User: The target is an HTH luxR-type domain-containing protein from Pseudonocardiaceae: MTASPIARQRMAPGVLRTRQATVGVALLDPVPLFREGLSALVARTPGLHWAGSTRNHRAAAMLQEQHRPDVLLIDSALDPLGHFTRMLTDSDHELVVVVLLRDAHRTAEFANRMFRRGARGLVPRHAEPAQVVQAIHQAPIARRYLDPAIAPLMSMTVDGGLAPHTTGHHGQLTRREYEVLQLISEGLENRAIARELFVSVETVRTHIKGILRKLSARDRAHAVAVAFRMGLLACAPDR

The starting design is a 71-residue minibinder: SKERELAVRNFKAAMRLEGYSEKQVELKGMMFDWVYRKDPSEAGIRRFLRVVLLFSDAEASRIIKIVKEGP

Predicted complex (target, then binder):
Amino acid sequence: MTASPIARQRMAPGVLRTRQATVGVALLDPVPLFREGLSALVARTPGLHWAGSTRNHRAAAMLQEQHRPDVLLIDSALDPLGHFTRMLTDSDHELVVVVLLRDAHRTAEFANRMFRRGARGLVPRHAEPAQVVQAIHQAPIARRYLDPAIAPLMSMTVDGGLAPHTTGHHGQLTRREYEVLQLISEGLENRAIARELFVSVETVRTHIKGILRKLSARDRAHAVAVAFRMGLLACAPDR
Amino acid sequence: SKERELAVRNFKAAMRLEGYSEKQVELKGMMFDWVYRKDPSEAGIRRFLRVVLLFSDAEASRIIKIVKEGP
Repeated sequence: MTASPIARQRMAPGVLRTRQATVGVALLDPVPLFREGLSALVARTPGLHWAGSTRNHRAAAMLQEQHRPDVLLIDSALDPLGHFTRMLTDSDHELVVVVLLRDAHRTAEFANRMFRRGARGLVPRHAEPAQVVQAIHQAPIARRYLDPAIAPLMSMTVDGGLAPHTTGHHGQLTRREYEVLQLISEGLENRAIARELFVSVETVRTHIKGILRKLSARDRAHAVAVAFRMGLLACAPDR
Repeated sequence: SKERELAVRNFKAAMRLEGYSEKQVELKGMMFDWVYRKDPSEAGIRRFLRVVLLFSDAEASRIIKIVKEGP
């Protein structure tokens, strides 16, 4: 059998090493064991390859730039306002961000925010491994991927594109005041709001005073009610 | 790079004036540095402030002045 020359011509090294298209997966998450668990899950899943993980935003931005993963999973606690997601998706239109939702972030308001910020998928952070794999596979090919546990929240939202009505005085909330108001409506106390927004508790109090004045509200519970009535906040689904 | 380093420093100063904690100043500074390296134009900075950080146009104009001239 002396077909050696023909076999070598057909077996060009670069062509033989042409990879099947696989989905590169990276993770931004603060918990070491979670990062290890996700790495192992991806490594054992056909069609996926691991591009790395990190606990901080600078390293995540560098990882995206250098390794160009197809899917970036982000712990919702590390991007509660969606600013980092928006920055990445605005600069890389092929990047697919899937947000791993903490229980505190499993609300219609948070879900809508992440999608508006350019997220392509939402899945509970403690979902079963198969649900996470499904999100990784589907989010690149769907316009918006919703894990079945999250999907009911979105189907119950009031007119999502028109829910925030800006009229007169309530359209004058600053960006910071709107962020604080959102977190108040989610039930967070001032210290939790300060942690979420990475500001001091005193700064949160100052913003609340501005919100109360601008909405003509007597207290924070009244401000939330006024905000829902005026369309500044979207209604949560009924159950 | 000296120009970029100064712009990042001035941007962080602007974020402190907005009342952000030091953790948030560092995060937003990293984000600004990343975006500025790719597009240092005023239009690029304004897009980042308006689209990513959701500042109003008036707020963005004040921040851009600080980035260019110092606090």

Where do they meet?

Expert: The binder's second helix lays L27, M30, M31, W34 and V35 across a target patch that includes H57, A61, H83, F84 and M87. Binder R37 and K38 form salt bridges with target E65, as binder R47 does with target D90. All structures and binding effects here are computed, not measured.

User: Taking this design as the template, our best so far, does K28→Y with W34→T send predicted binding up, down or nowhere?

Expert: Down, sharply. Binder K28 only grazes target H83, but W34 rests against target A61, M87, L88 and S91. The variant has no reliable placement. Losing the large indole is a plausible cause, though the two mutations cannot be separated.

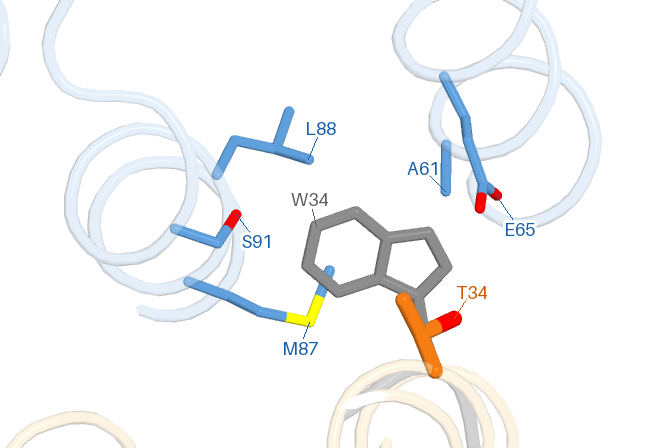
W34→T overlaid on the earlier pose near target A61, M87, L88 and S91, with the old side chain gray, the new one orange and target residues blue. Throughout, dashed lines are the polar contacts of just the one model drawn; the discussion ignores those that don't recur across predictions.

User: Is the Y20→W variant expected to be a poorer binder than the template?

Expert: Yes, far poorer. Y20, in a binder loop, leans on target V199, and with tryptophan no convincing complex emerges. The larger ring may not fit this particular pose.

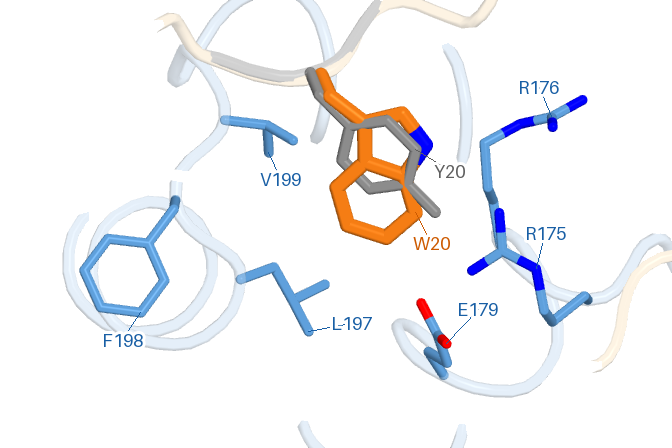
Y20→W overlaid on the earlier pose near target L197, F198 and V199.

User: Judge Y20→M: does modelled binding drop?

Expert: Yes, it drops steeply. Methionine also leaves the binder's position uncertain. In this template, the spot beside target V199 seems to need tyrosine's shape or hydroxyl, beyond simple hydrophobicity.

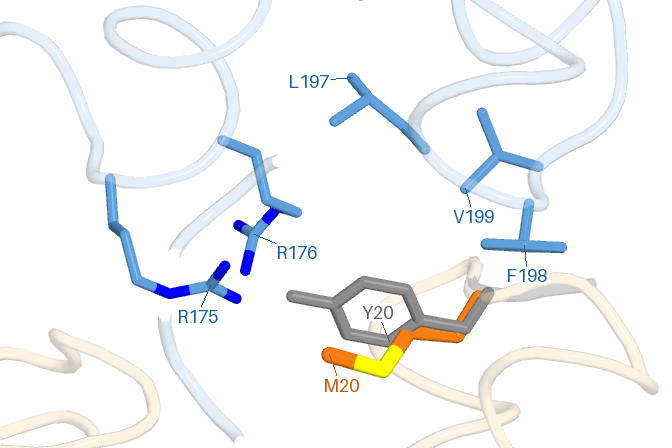
Y20→M overlaid on the earlier pose near target L197, F198 and V199.

User: Is the V52→D variant predicted to be the better binder?

Expert: No, predicted much worse. V52, in the binder's third helix, touches target H83 and M87, and its backbone hydrogen-bonds to target R117. The variant finds no dependable pose, probably because burying a carboxylate against methionine is costly.

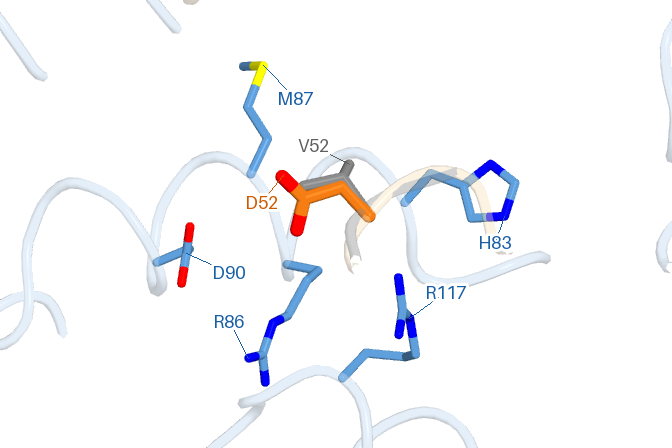
V52→D overlaid on the earlier pose near target H83, M87 and R117.

User: Classify the effect of L54→P on predicted affinity: enhancing, neutral or detrimental?

Expert: Enhancing, so this becomes the template. The pose shifts, and this binder loop position moves from target R117 to F198. Binder K28 gains a hydrogen bond to target H83, while binder F55 and E59 reach target R195. Binder R47 escapes the like charge of target R86, though binder V52 loses target H83. Proline's rigidity may favor the new arrangement.

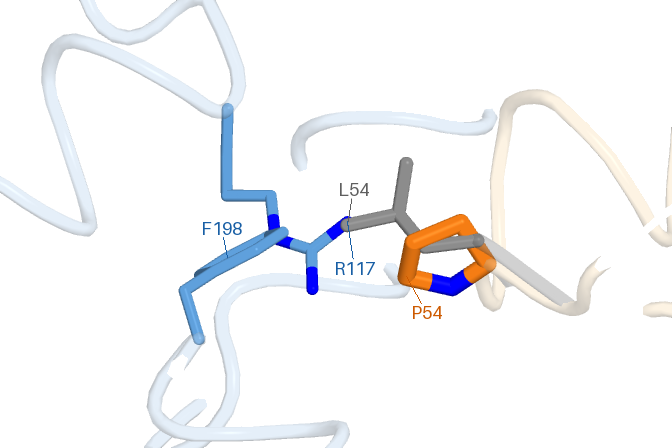
L54→P with target R117 and F198, the old binder overlaid on the new pose.

User: In the model, does the D33→E variant bind more tightly than the template?

Expert: Yes, far more tightly, and the mutation is kept. Both residues form a salt bridge from the binder's second helix to target R58, while binder E59 loses its bridge to target R195. Glutamate's extra reach may improve the geometry, but the contacts alone don't explain so large a gain.

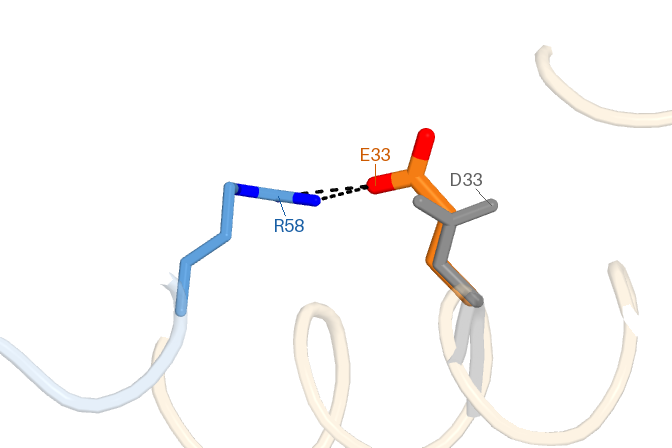
D33→E beside target R58.

User: Up, down or flat: how does E18→D with Q24→M affect computed binding?

Expert: Down, by a lot. E18, in the binder's first helix, forms salt bridges with target R191 and R195, which the shorter aspartate hardly reaches. Position 24, in the second helix, trades target L81 for L188. Binder W34 picks up target L88, but binder G19 loses its backbone hydrogen bond to target E189. The lost polar contacts may matter, though neither mutation is isolated.

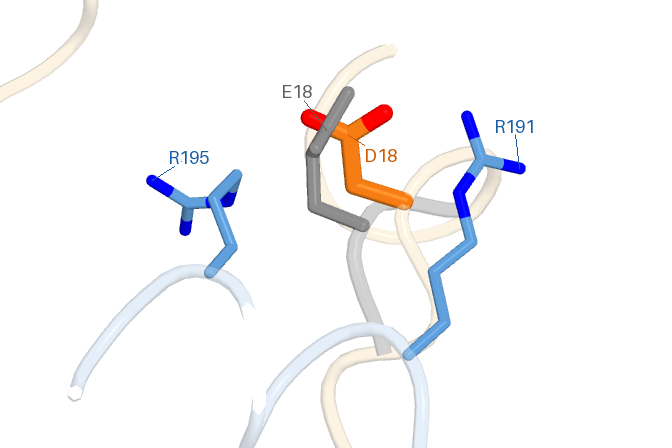
E18→D beside target R191 and R195.

User: Is the G19→L variant a poorer binder in the prediction?

Expert: Yes, much poorer. The backbone bond to target E189 disappears, and leucine makes no lasting contact. As the pose shifts, binder Y20 loses target A192 and R195, and binder S21 loses target G187. This loop may need a backbone conformation that glycine adopts most easily.

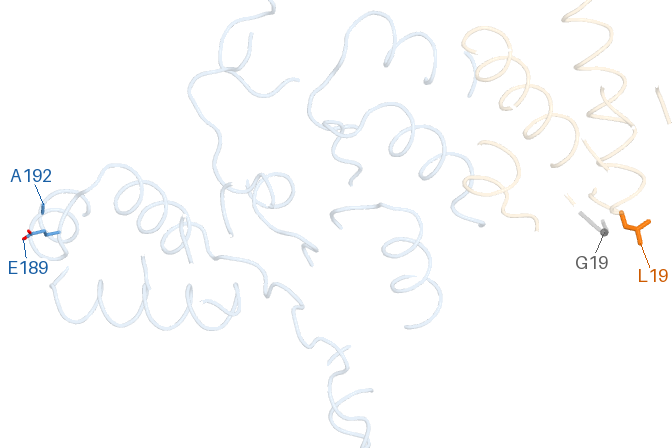
G19→L near target E189 and A192.

User: Judge R47→I with E59→D: does expected binding drop?

Expert: Yes, it drops heavily. Binder R47, in the third helix, pairs with target D90, whereas E59, in the fourth, only brushes target R195. The variant cannot be placed with confidence. Removing the salt bridge is the likelier cause, but the mutations come together.

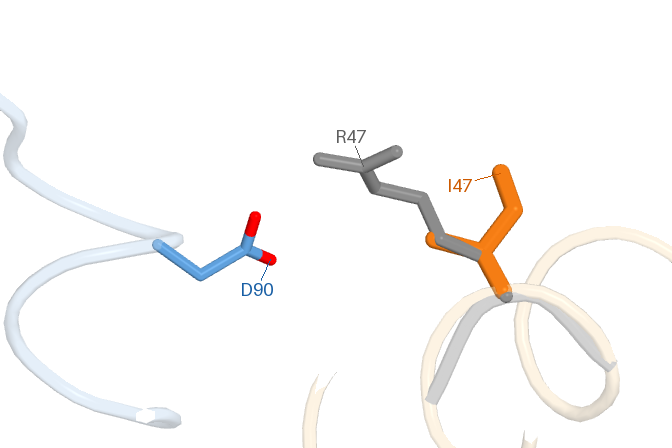
R47→I overlaid on the earlier pose beside target D90.

User: Is the variant with R37→K and K38→L predicted to be better?

Expert: No, predicted far worse. Both original residues reach from the binder's second helix to target E65, and no trustworthy pose remains without them. Lysine keeps the charge with less reach, while leucine removes it, so either could weaken the pairing.

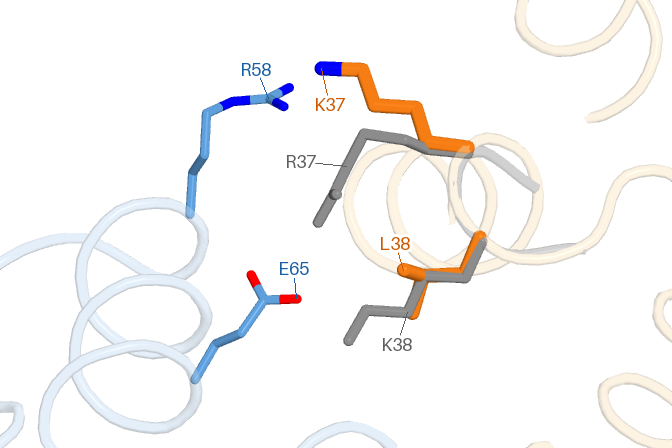
R37→K and K38→L overlaid on the earlier pose near target R58 and E65.

User: On the current template, with P54 and E33, is Y20→W enhancing, neutral or detrimental for modelled affinity?

Expert: Neutral, so the template stays. Binder Y20 now sits against target L81 and A192 and hydrogen-bonds to R195 and E196. Tryptophan gives up those bonds but adds packing with target H83 and L188, apparently an even trade. The loop's changed surroundings may explain why a previously damaging mutation is tolerated.

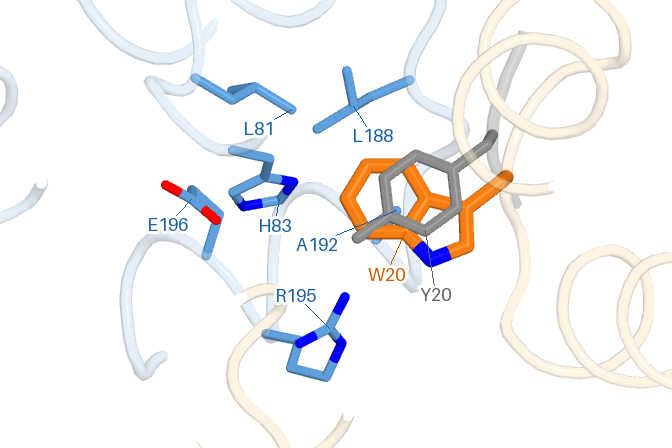
Y20→W among target L81, H83, L188, A192, R195 and E196.

User: Is the M30→L variant expected to bind more tightly than the template?

Expert: No, far less tightly. M30, in the binder's second helix, nestles against target H57, R58 and F84. Leucine yields no well-defined complex, perhaps because its branched aliphatic shape fits poorly there.

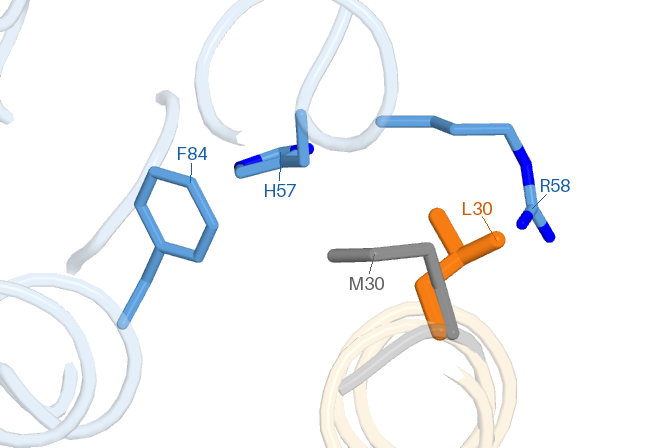
M30→L overlaid on the earlier pose near target H57, R58 and F84.

User: Up, down or flat: what does L27→H do to predicted binding?

Expert: Down, a long way. Binder L27, a helical turn from M30, lies against target H57, and the variant has no settled pose. A polar imidazole may be a poor substitute for that nonpolar contact.

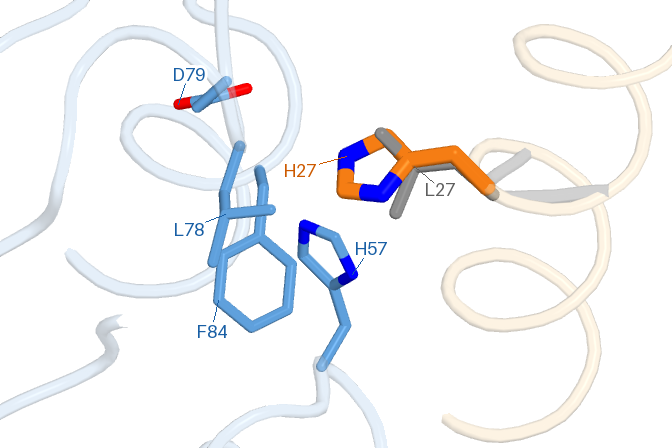
L27→H overlaid on the earlier pose near target H57, L78, D79 and F84.

User: Is the variant combining Y20→W and M30→F a poorer binder?

Expert: No, it is predicted to be a better binder, and both mutations are kept. Binder F30 retains target H57 and R58 and exchanges F84 for A61. Binder W20 retains target L81 and meets F198 in place of A192, R195 and E196. Since Y20→W alone is neutral on the same template, the gain points to F30, at least alongside W20. Its flat ring may lie against histidine and arginine in a way leucine cannot.

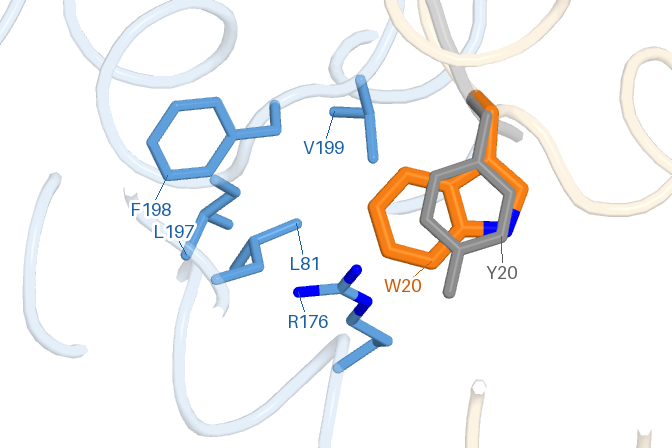
Y20→W near target L81, L197, F198 and V199, the old binder overlaid on the new pose.

User: Judge V52→M: does computed binding drop?

Expert: Yes, it drops greatly. Methionine keeps valine's contacts with target R86 and M87 and adds D90, but binder L53 loses its backbone hydrogen bond to target H83. Binder W34 swaps target S91 for M62, and binder E59 regains target R195. The longer side chain may nudge the third helix out of position.

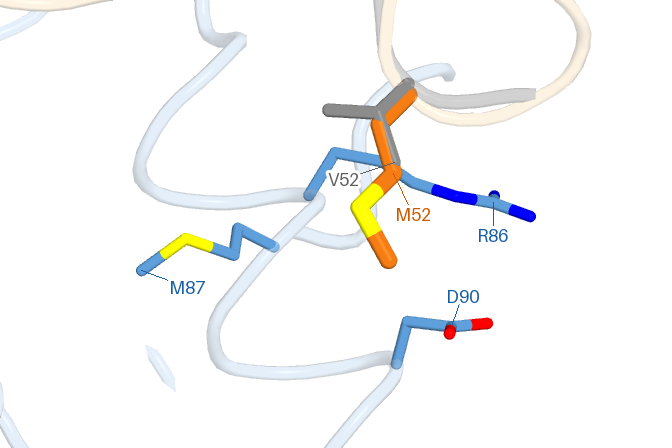
V52→M beside target R86, M87 and D90.

User: Which design comes out best overall?

Expert: The one carrying Y20→W, M30→F, D33→E and L54→P, predicted to bind far better than the start: SKERELAVRNFKAAMRLEGWSEKQVELKGFMFEWVYRKDPSEAGIRRFLRVVLPFSDAEASRIIKIVKEGP

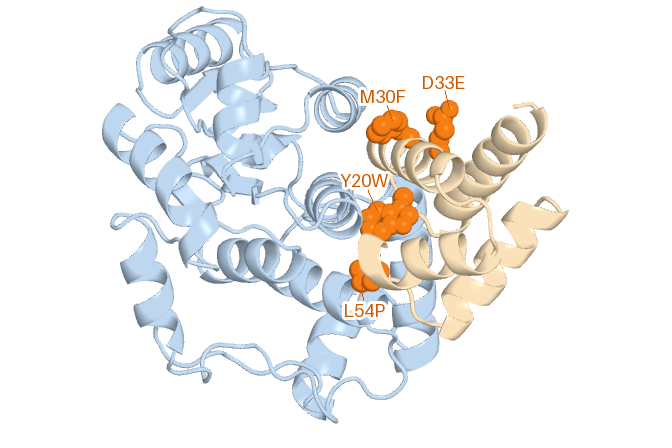
The final complex, with the target pale blue, the binder pale orange and side chains that differ from the start as orange spheres.

User: What does this target want from a binder?

Expert: The predictions favor a hydrophobic helix face, with binder L27 and an aromatic F30 against target H57, and binder M31, W34 and V35 around target M87. A compact, nonpolar V52 completes that patch. Complementary charges border it: binder E33 for target R58, binder R37 and K38 for target E65, and binder R47 for target D90. Binder K28 and the L53 backbone hydrogen-bond to target H83.

In the binder's loops, they favor proline at 54, an aromatic at 20 whose best size depends on the pose, and glycine at 19, whose backbone ends up bonding to target S200 and T203. They disfavor charge or extra length at 52, leucine at 19 or 30, and histidine at 27. Paired mutations also suggest, less directly, avoiding a small residue at 34 or the loss of the bordering salt bridges.